# Designing a minibinder against a Sphingobacterium cupin

The target was a quercetin dioxygenase-like cupin family protein from Sphingobacterium.

Target sequence: MKFSKIKSTLILLLMLLSFSCKAQKNIIQREDLQHIILDQHLHQVEMQKITLKKAQKAPAHFHPCPVIGFVVEGEITFEIAGQKPKLLQSGDSFYEPKNVKILMFNNNSQIREAKFIAIYLKEDNEKSIQILDFVK

Starting binder: NEPVTLEQLKAAVNFYIKNVDSMSEDMQFNVANVIDDMAEEVAKREDEDEDEDETFEYEVYPDGGDEDEYYILEVIKRNGRYFPFLILKRQ

Here is the predicted structure of the unmutated complex.
Amino acid sequence: MKFSKIKSTLILLLMLLSFSCKAQKNIIQREDLQHIILDQHLHQVEMQKITLKKAQKAPAHFHPCPVIGFVVEGEITFEIAGQKPKLLQSGDSFYEPKNVKILMFNNNSQIREAKFIAIYLKEDNEKSIQILDFVK
Amino acid sequence: NEPVTLEQLKAAVNFYIKNVDSMSEDMQFNVANVIDDMAEEVAKREDEDEDEDETFEYEVYPDGGDEDEYYILEVIKRNGRYFPFLILKRQ
Repeated sequence: MKFSKIKSTLILLLMLLSFSCKAQKNIIQREDLQHIILDQHLHQVEMQKITLKKAQKAPAHFHPCPVIGFVVEGEITFEIAGQKPKLLQSGDSFYEPKNVKILMFNNNSQIREAKFIAIYLKEDNEKSIQILDFVK
Repeated sequence: NEPVTLEQLKAAVNFYIKNVDSMSEDMQFNVANVIDDMAEEVAKREDEDEDEDETFEYEVYPDGGDEDEYYILEVIKRNGRYFPFLILKRQ
């Protein structure tokens, strides 16, 4: 009787371990990309898919609204004034704060296009991008 | 080959300020690229330390302008490249 209870306990433990392994396989995988706190009215959201051809670079610019996005394919060299340059690859995200100078947003590949999604979080009808001009 | 003068750079910036709202997006990019090239040439002549990041500033007064408003053409040097921005100033 004592050995029978030990065998039943072991069988139950093995069944619990099996359930744990199966449950782990069914878990939805989540990776945090951006966590941004914005304290603004949100009146308009625009989303664009943008293609930079081989060796194409954006002129220096800023956004009158916050921008979030991610790279779909290819590579983007990204630099905000005062920060180190970043190489963004497919699946990498970016955040461009409102009215921050963007120095580089370039496809430096001589052979491939780069594509990315930009999502403009507008309070009103402001422009999506401002080239050269930076209102103080 | 005549070097770009600061006066010519300011004239190009004044043209941009005056006309930007009526330019197509392609024209804005083209004019911005010209200003980028001009700003690089002008700032390089004042650049004493080619390996150091720094910022150059030039005052630009719009044609026929209100003396209460002017722009600073700010040229940011980063890793040997030059990035112009216009900052509106009001008194």

All structures and binding outcomes described here were computed, not measured.

## The binder's strands and their connecting loop

The first step swapped R78→H + F85→Y, on the binder's second and third strands, and was predicted to impair binding. It removed a dependable positive charge and added a hydroxyl to an aromatic ring. Neither the starting design nor this variant could be placed reliably on the target, so no contact explained the loss, and the start remained the parent sequence.

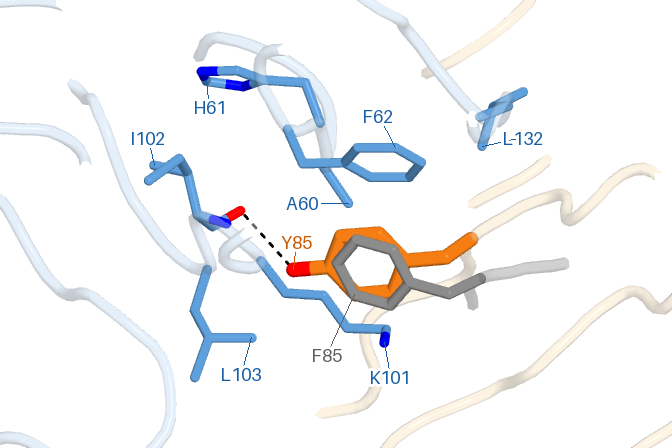
F85→Y is shown near target A60, F62, K101 and L103, with the old side chain in gray, the new one in orange and target residues in blue. Throughout, dashed lines are the polar contacts of just the one model drawn; the description keeps to bonds found in a majority of the models.

Next came N79→G + F85→Y, which was also a poorer predicted binder than the start. Glycine could have loosened the loop between the two strands, but the binding position was still uncertain. Although the tyrosine featured in both losses, it was never tried alone.

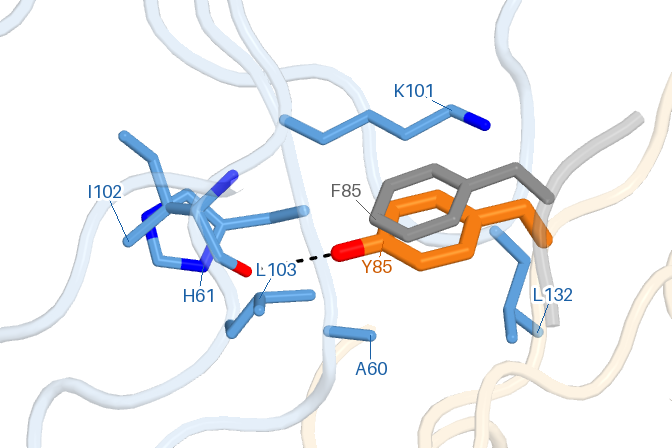
F85→Y is shown among target A60, H61, K101, I102, L103 and L132.

N79→L + R81→F brought a predicted loss as well. These swaps replaced a polar loop residue and a charged third-strand residue with hydrophobic ones. The extra oily surface did not give the binder a definite place on the target.

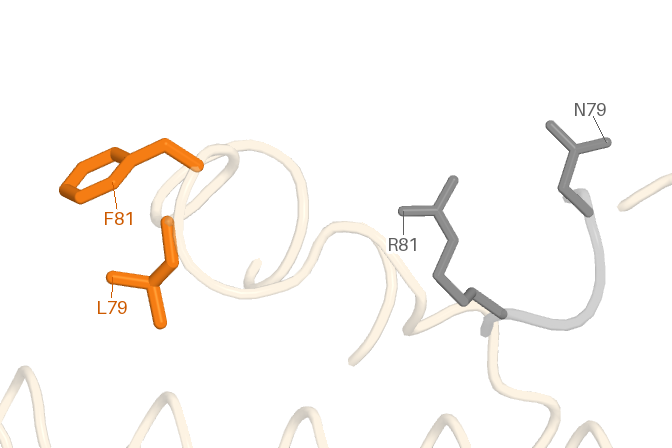
N79→L + R81→F is shown with the old binder overlaid on the new pose and no target residue near enough to draw.

## The helices and the neighboring strands

N33→R + F83→L was predicted to diminish binding. The binder's second helix gained a long, positive side chain, while its third strand traded a ring for a smaller aliphatic group. With neither version convincingly docked, the cause stayed open.

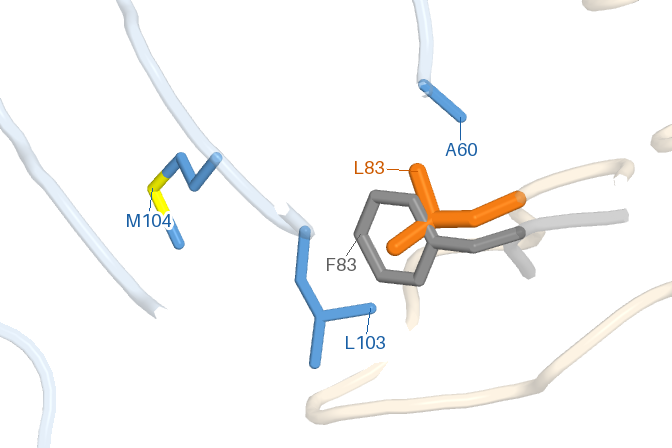
F83→L is shown beside target A60, L103 and M104.

With Y16→R + I87→V, the design was again a poorer predicted binder. The first helix exchanged an aromatic ring for a charge, and the third strand lost a methyl group. There was still no trustworthy interface to interpret, and the start stayed on as the parent sequence.

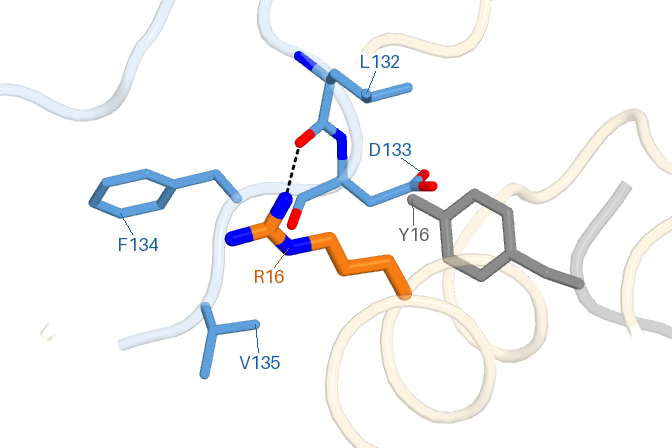
Y16→R is shown near target L132, D133, F134 and V135, with the old binder overlaid on the new pose.

The next step, V20→K + F29→W, was predicted to improve binding, and the binder now took up a well-defined position. On its first helix, K20 lay against target D133 and formed a salt bridge with it, something valine cannot do. On its second helix, W29 rested on target L52, A58, P59 and I131.

That largely nonpolar patch plausibly suited tryptophan, whose double ring offers more surface than phenylalanine. The ring and the charge arrived together, however, so neither could claim the gain alone. Both entered the parent sequence.

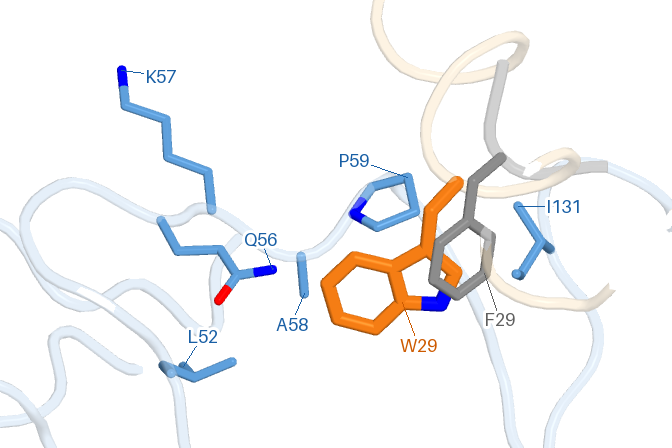
F29→W is shown with target L52, Q56, K57, A58, P59 and I131.

E25→I + Q28→Y, both on the second helix, produced a large predicted loss. In the parent sequence, binder E25 had only grazed target I129 and I131, and binder Q28 had just reached target I131. After the swaps, the binder had no reliable placement. Perhaps this rim of the interface favored flexible, polar side chains over branched or bulky ones.

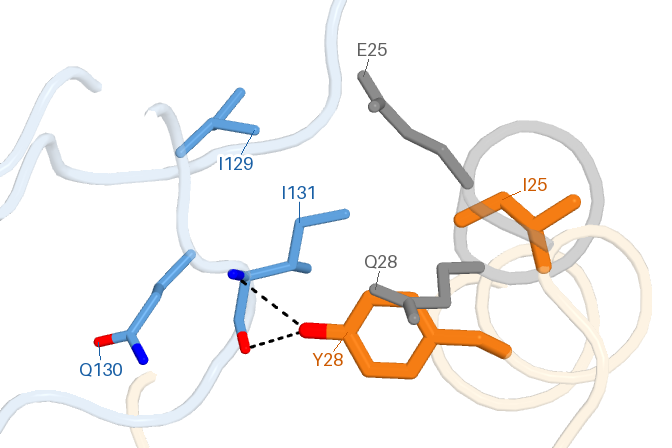
E25→I + Q28→Y is shown next to target I129, Q130 and I131.

## The charged edges of the interface

E74→W + N79→H was predicted to impair binding severely. Binder E74, on the second strand, had formed a salt bridge with target K101, whereas binder N79 had merely brushed target E79 and P85. Tryptophan could not supply the negative charge, a plausible reason why the variant lost its defined position, though the loop swap may have contributed.

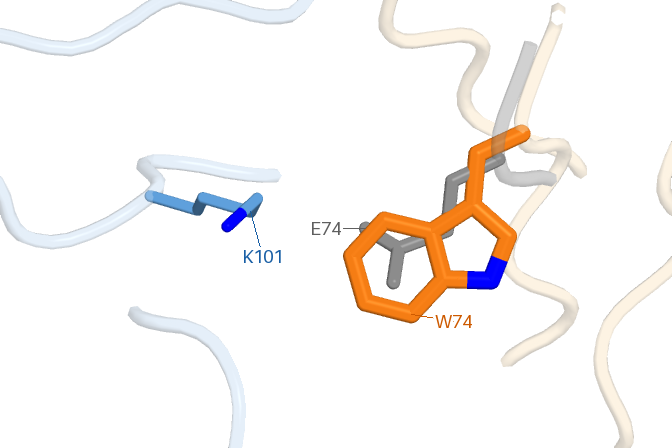
E74→W is shown beside target K101.

With E67→P + F83→I, the modelled interface improved. Binder position 67 lay in a loop and made no lasting target contact before or after, so any effect of proline was probably indirect, perhaps through stiffening. On the third strand, binder F83 had touched target L103 and M104, and the smaller isoleucine kept only L103.

Nearby, binder R81 gained a salt bridge with target E79 and no longer sat close to the like charge of target K57. That better charge pairing may have outweighed the lost packing, although it could not be traced to either swap. Both were carried forward.

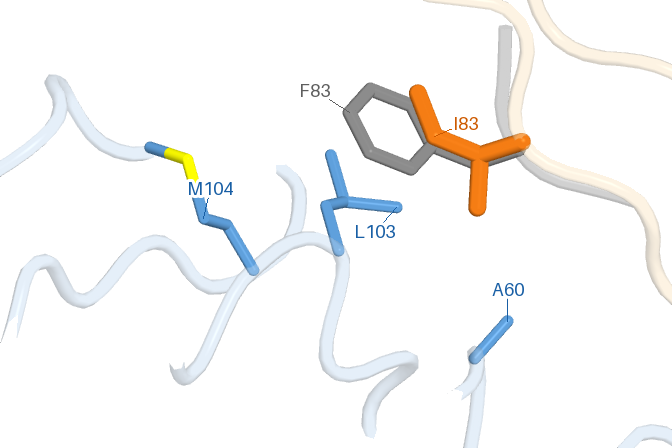
F83→I is shown with target A60, L103 and M104.

E74→P + R81→M made a far poorer predicted binder. Binder E74 had paired with target K101, while binder R81 had paired with target E79 and leaned on target M104. The swaps removed both charges, and proline also tends to disrupt a strand because it lacks a backbone amide hydrogen. Either effect could explain why no dependable binding arrangement remained.

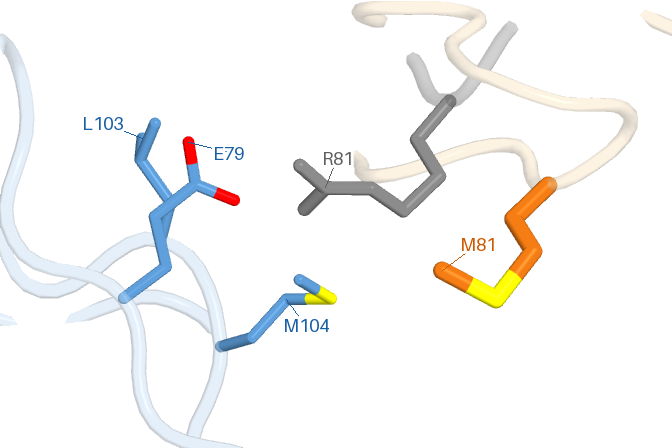
R81→M is shown near target E79, L103 and M104.

On the first helix, V13→A + D21→E gave a predicted gain. Neither valine nor alanine at binder position 13 made steady contact with the target, and both acids at position 21 formed a salt bridge with target K127. The contacts therefore did not explain the result. Alanine and glutamate generally favor helices more than valine and aspartate do, so a steadier helix was one possibility. The parent sequence took up both swaps.

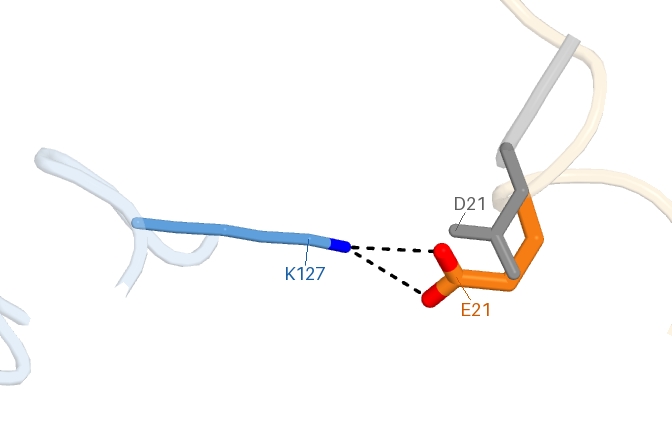
D21→E is shown beside target K127.

## The central packing surface and its surroundings

Q28→L + A32→I was predicted to diminish binding sharply. While binder Q28 had only skimmed target I131, binder A32 had tucked its methyl group against target P59 and L132. The variant could no longer be docked with confidence. A branched isoleucine may have been too large where the second helix approached the target so closely, though the leucine could also have mattered.

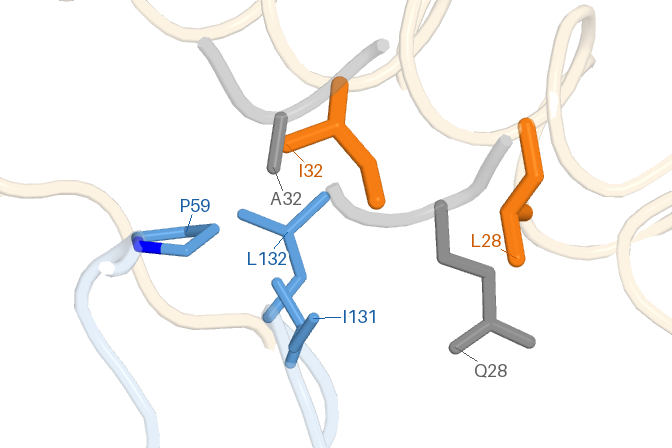
Q28→L + A32→I is shown with target P59, I131 and L132.

After W29→Y + F85→W, the modelled interface deteriorated greatly. Binder Y29 still touched target P59 and I131 but no longer reached A58. At binder position 85, the larger tryptophan kept target A60, F62 and K101, added H61 and D133, and gave up L103.

Hydrogen bonds also disappeared elsewhere, between binder R78 and the backbone of target Q83, and between the backbones of binder L86 and target L132. This suggested that resizing the rings had shifted the binder's strands. Keeping both positions aromatic was not enough to preserve the fit.

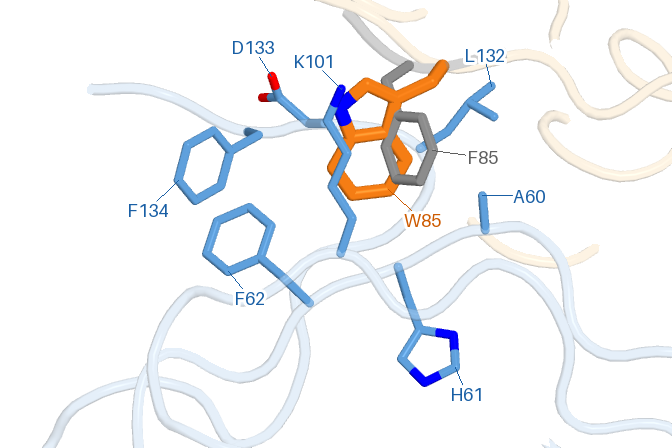
F85→W is shown among target A60, H61, F62, K101, L132, D133 and F134.

A32→D + R78→Q led to a large predicted loss. Binder position 32 moved from touching target P59 and L132 to touching I131 and L132, now with a negative charge beside hydrophobic side chains. Binder Q78 replaced arginine's salt bridge to target E79 with a hydrogen bond, kept the bond to the backbone of target Q83, and added others to the backbone of target I80 and G82. Binder N79 also gained a hydrogen bond to target E79.

Meanwhile, binder W29 lost target A58 and I131, and binder K20 stopped resting against target D133. The added hydrogen bonds apparently could not make up for a lost charge pair, an awkwardly placed acid and looser helix packing.

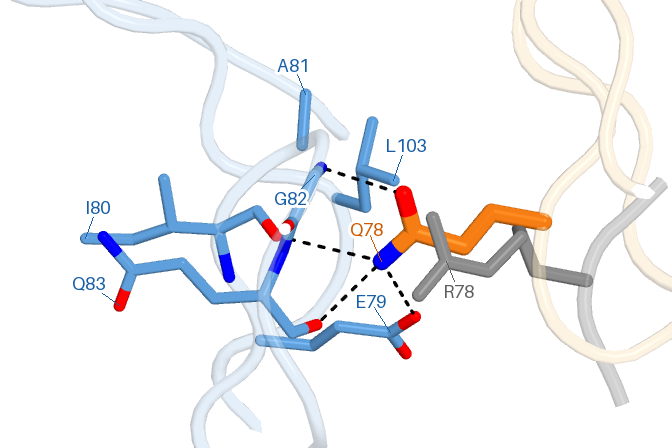
R78→Q is shown with target E79, I80, A81, G82, Q83 and L103.

K18→L + D36→A was predicted to boost binding. These binder positions, on the first and second helices, had no persistent target contact in either form. The visible change lay elsewhere, as binder Y16 came to rest against target I131. Replacing two charges with nonpolar, helix-friendly residues may have adjusted how the helices sat, although the contacts offered no direct explanation. Both swaps joined the parent sequence.

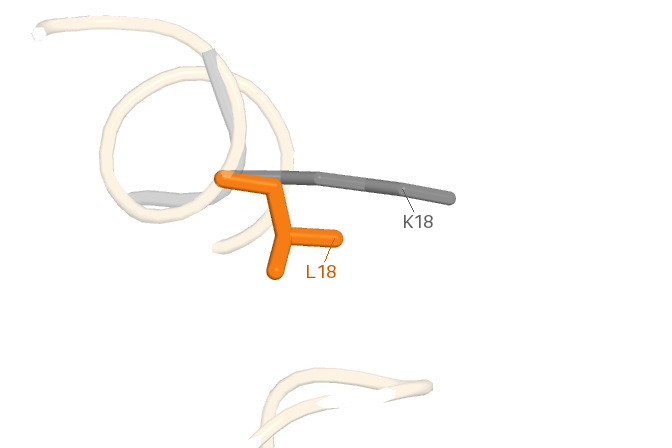
K18→L is shown with no target residue close enough to draw.

A32→Q + E74→Y yielded a much poorer predicted binder. The parent sequence had set A32 against target P59 and L132 and paired E74 with target K101, but the variant found no settled position. Glutamine may have crowded a space suited to alanine, and tyrosine lacked the charge for the salt bridge.

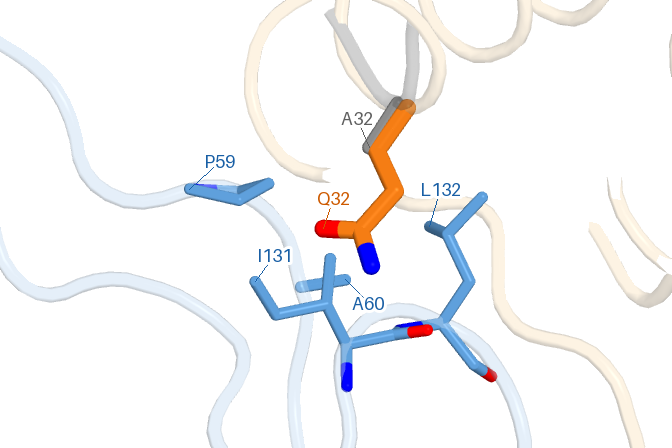
A32→Q is shown near target P59, A60, I131 and L132, with the variant overlaid on the earlier design's pose.

With W29→M + L86→M, the modelled interface deteriorated markedly. In the parent sequence, binder W29 had spread across target L52, Q56, K57, A58, P59 and I131, and methionine retained only P59. On the third strand, binder M86 preserved the backbone hydrogen bonds to target L132 and F134 and the packing against L132, but lost its contact with target D133.

New contacts from binder P84 to target L132 and from binder F85 to target H61 did not compensate. The likeliest reading was that a thin, flexible chain could not cover the patch as tryptophan had, in keeping with tyrosine's shorter reach earlier. In both steps, though, a second swap shared the outcome.

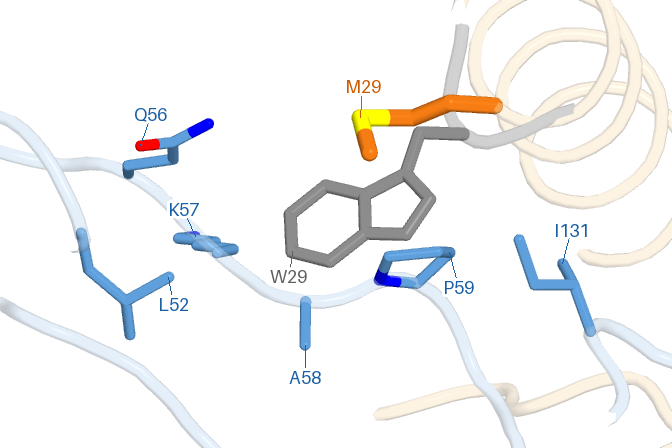
W29→M is shown with target L52, Q56, K57, A58, P59 and I131.

Q28→L + E74→Y was predicted to impair binding greatly. Binder Q28 had lightly touched target I131 and binder E74 had bridged to target K101, whereas the variant's placement was uncertain. Every step that removed this glutamate had fared badly, which pointed to the lost charge, but the same was true of every step that replaced Q28.

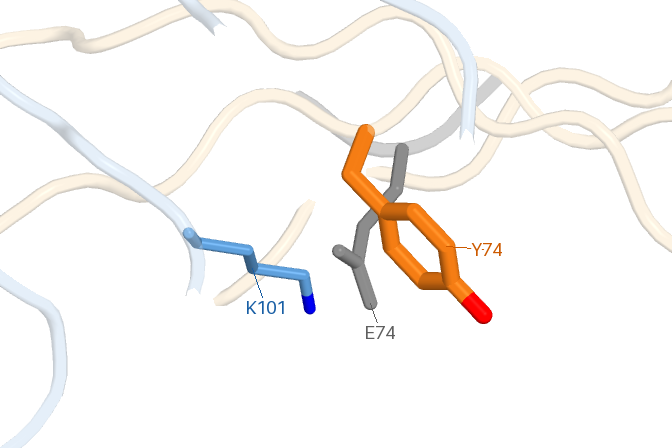
E74→Y is shown beside target K101, with the variant overlaid on the earlier design's pose.

## The whole interface

The best design carried V13→A + K18→L + V20→K + D21→E + F29→W + D36→A + E67→P + F83→I. It was a far better predicted binder than the start, with a confidently modelled interface.

Final binder: NEPVTLEQLKAAANFYILNKESMSEDMQWNVANVIADMAEEVAKREDEDEDEDETFEYEVYPDGGDPDEYYILEVIKRNGRYIPFLILKRQ

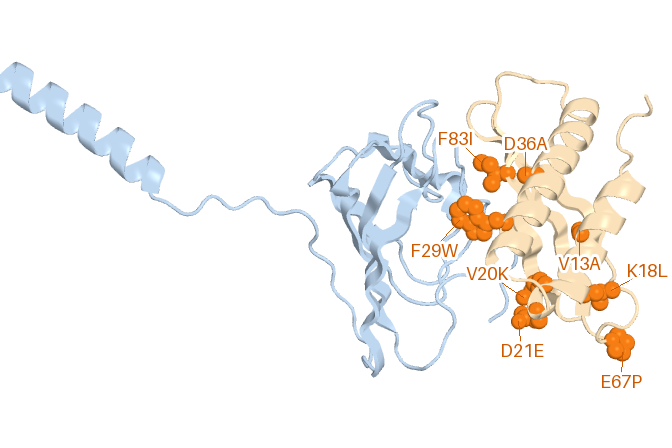
The final complex is shown with the target in pale blue, the binder in pale orange and the side chains that differ from the start as orange spheres.

The predictions favored a closely fitted hydrophobic center. The binder's second helix supplied a broad tryptophan at 29 for the patch around target P59 and I131, a small alanine at 32, and I35 against target L132, while binder Y16 lay on target I131 and L132. On the third strand, I83 met target L103, F85 sat among target A60, F62, K101 and L103, L86 paired its backbone with target L132 and F134, and L88 touched target V135.

Around that center, they favored complementary charges: binder K20 for target D133, binder E21 for target K127, binder E74 for target K101, and binder R78 and R81 for target E79. Because swaps came in pairs, each preference remained an inference. The changes to avoid, by these predictions, were shrinking binder W29, enlarging A32 or F85, putting bulky hydrophobic groups at 25 and 28, and removing the charges at 74, 78 and 81.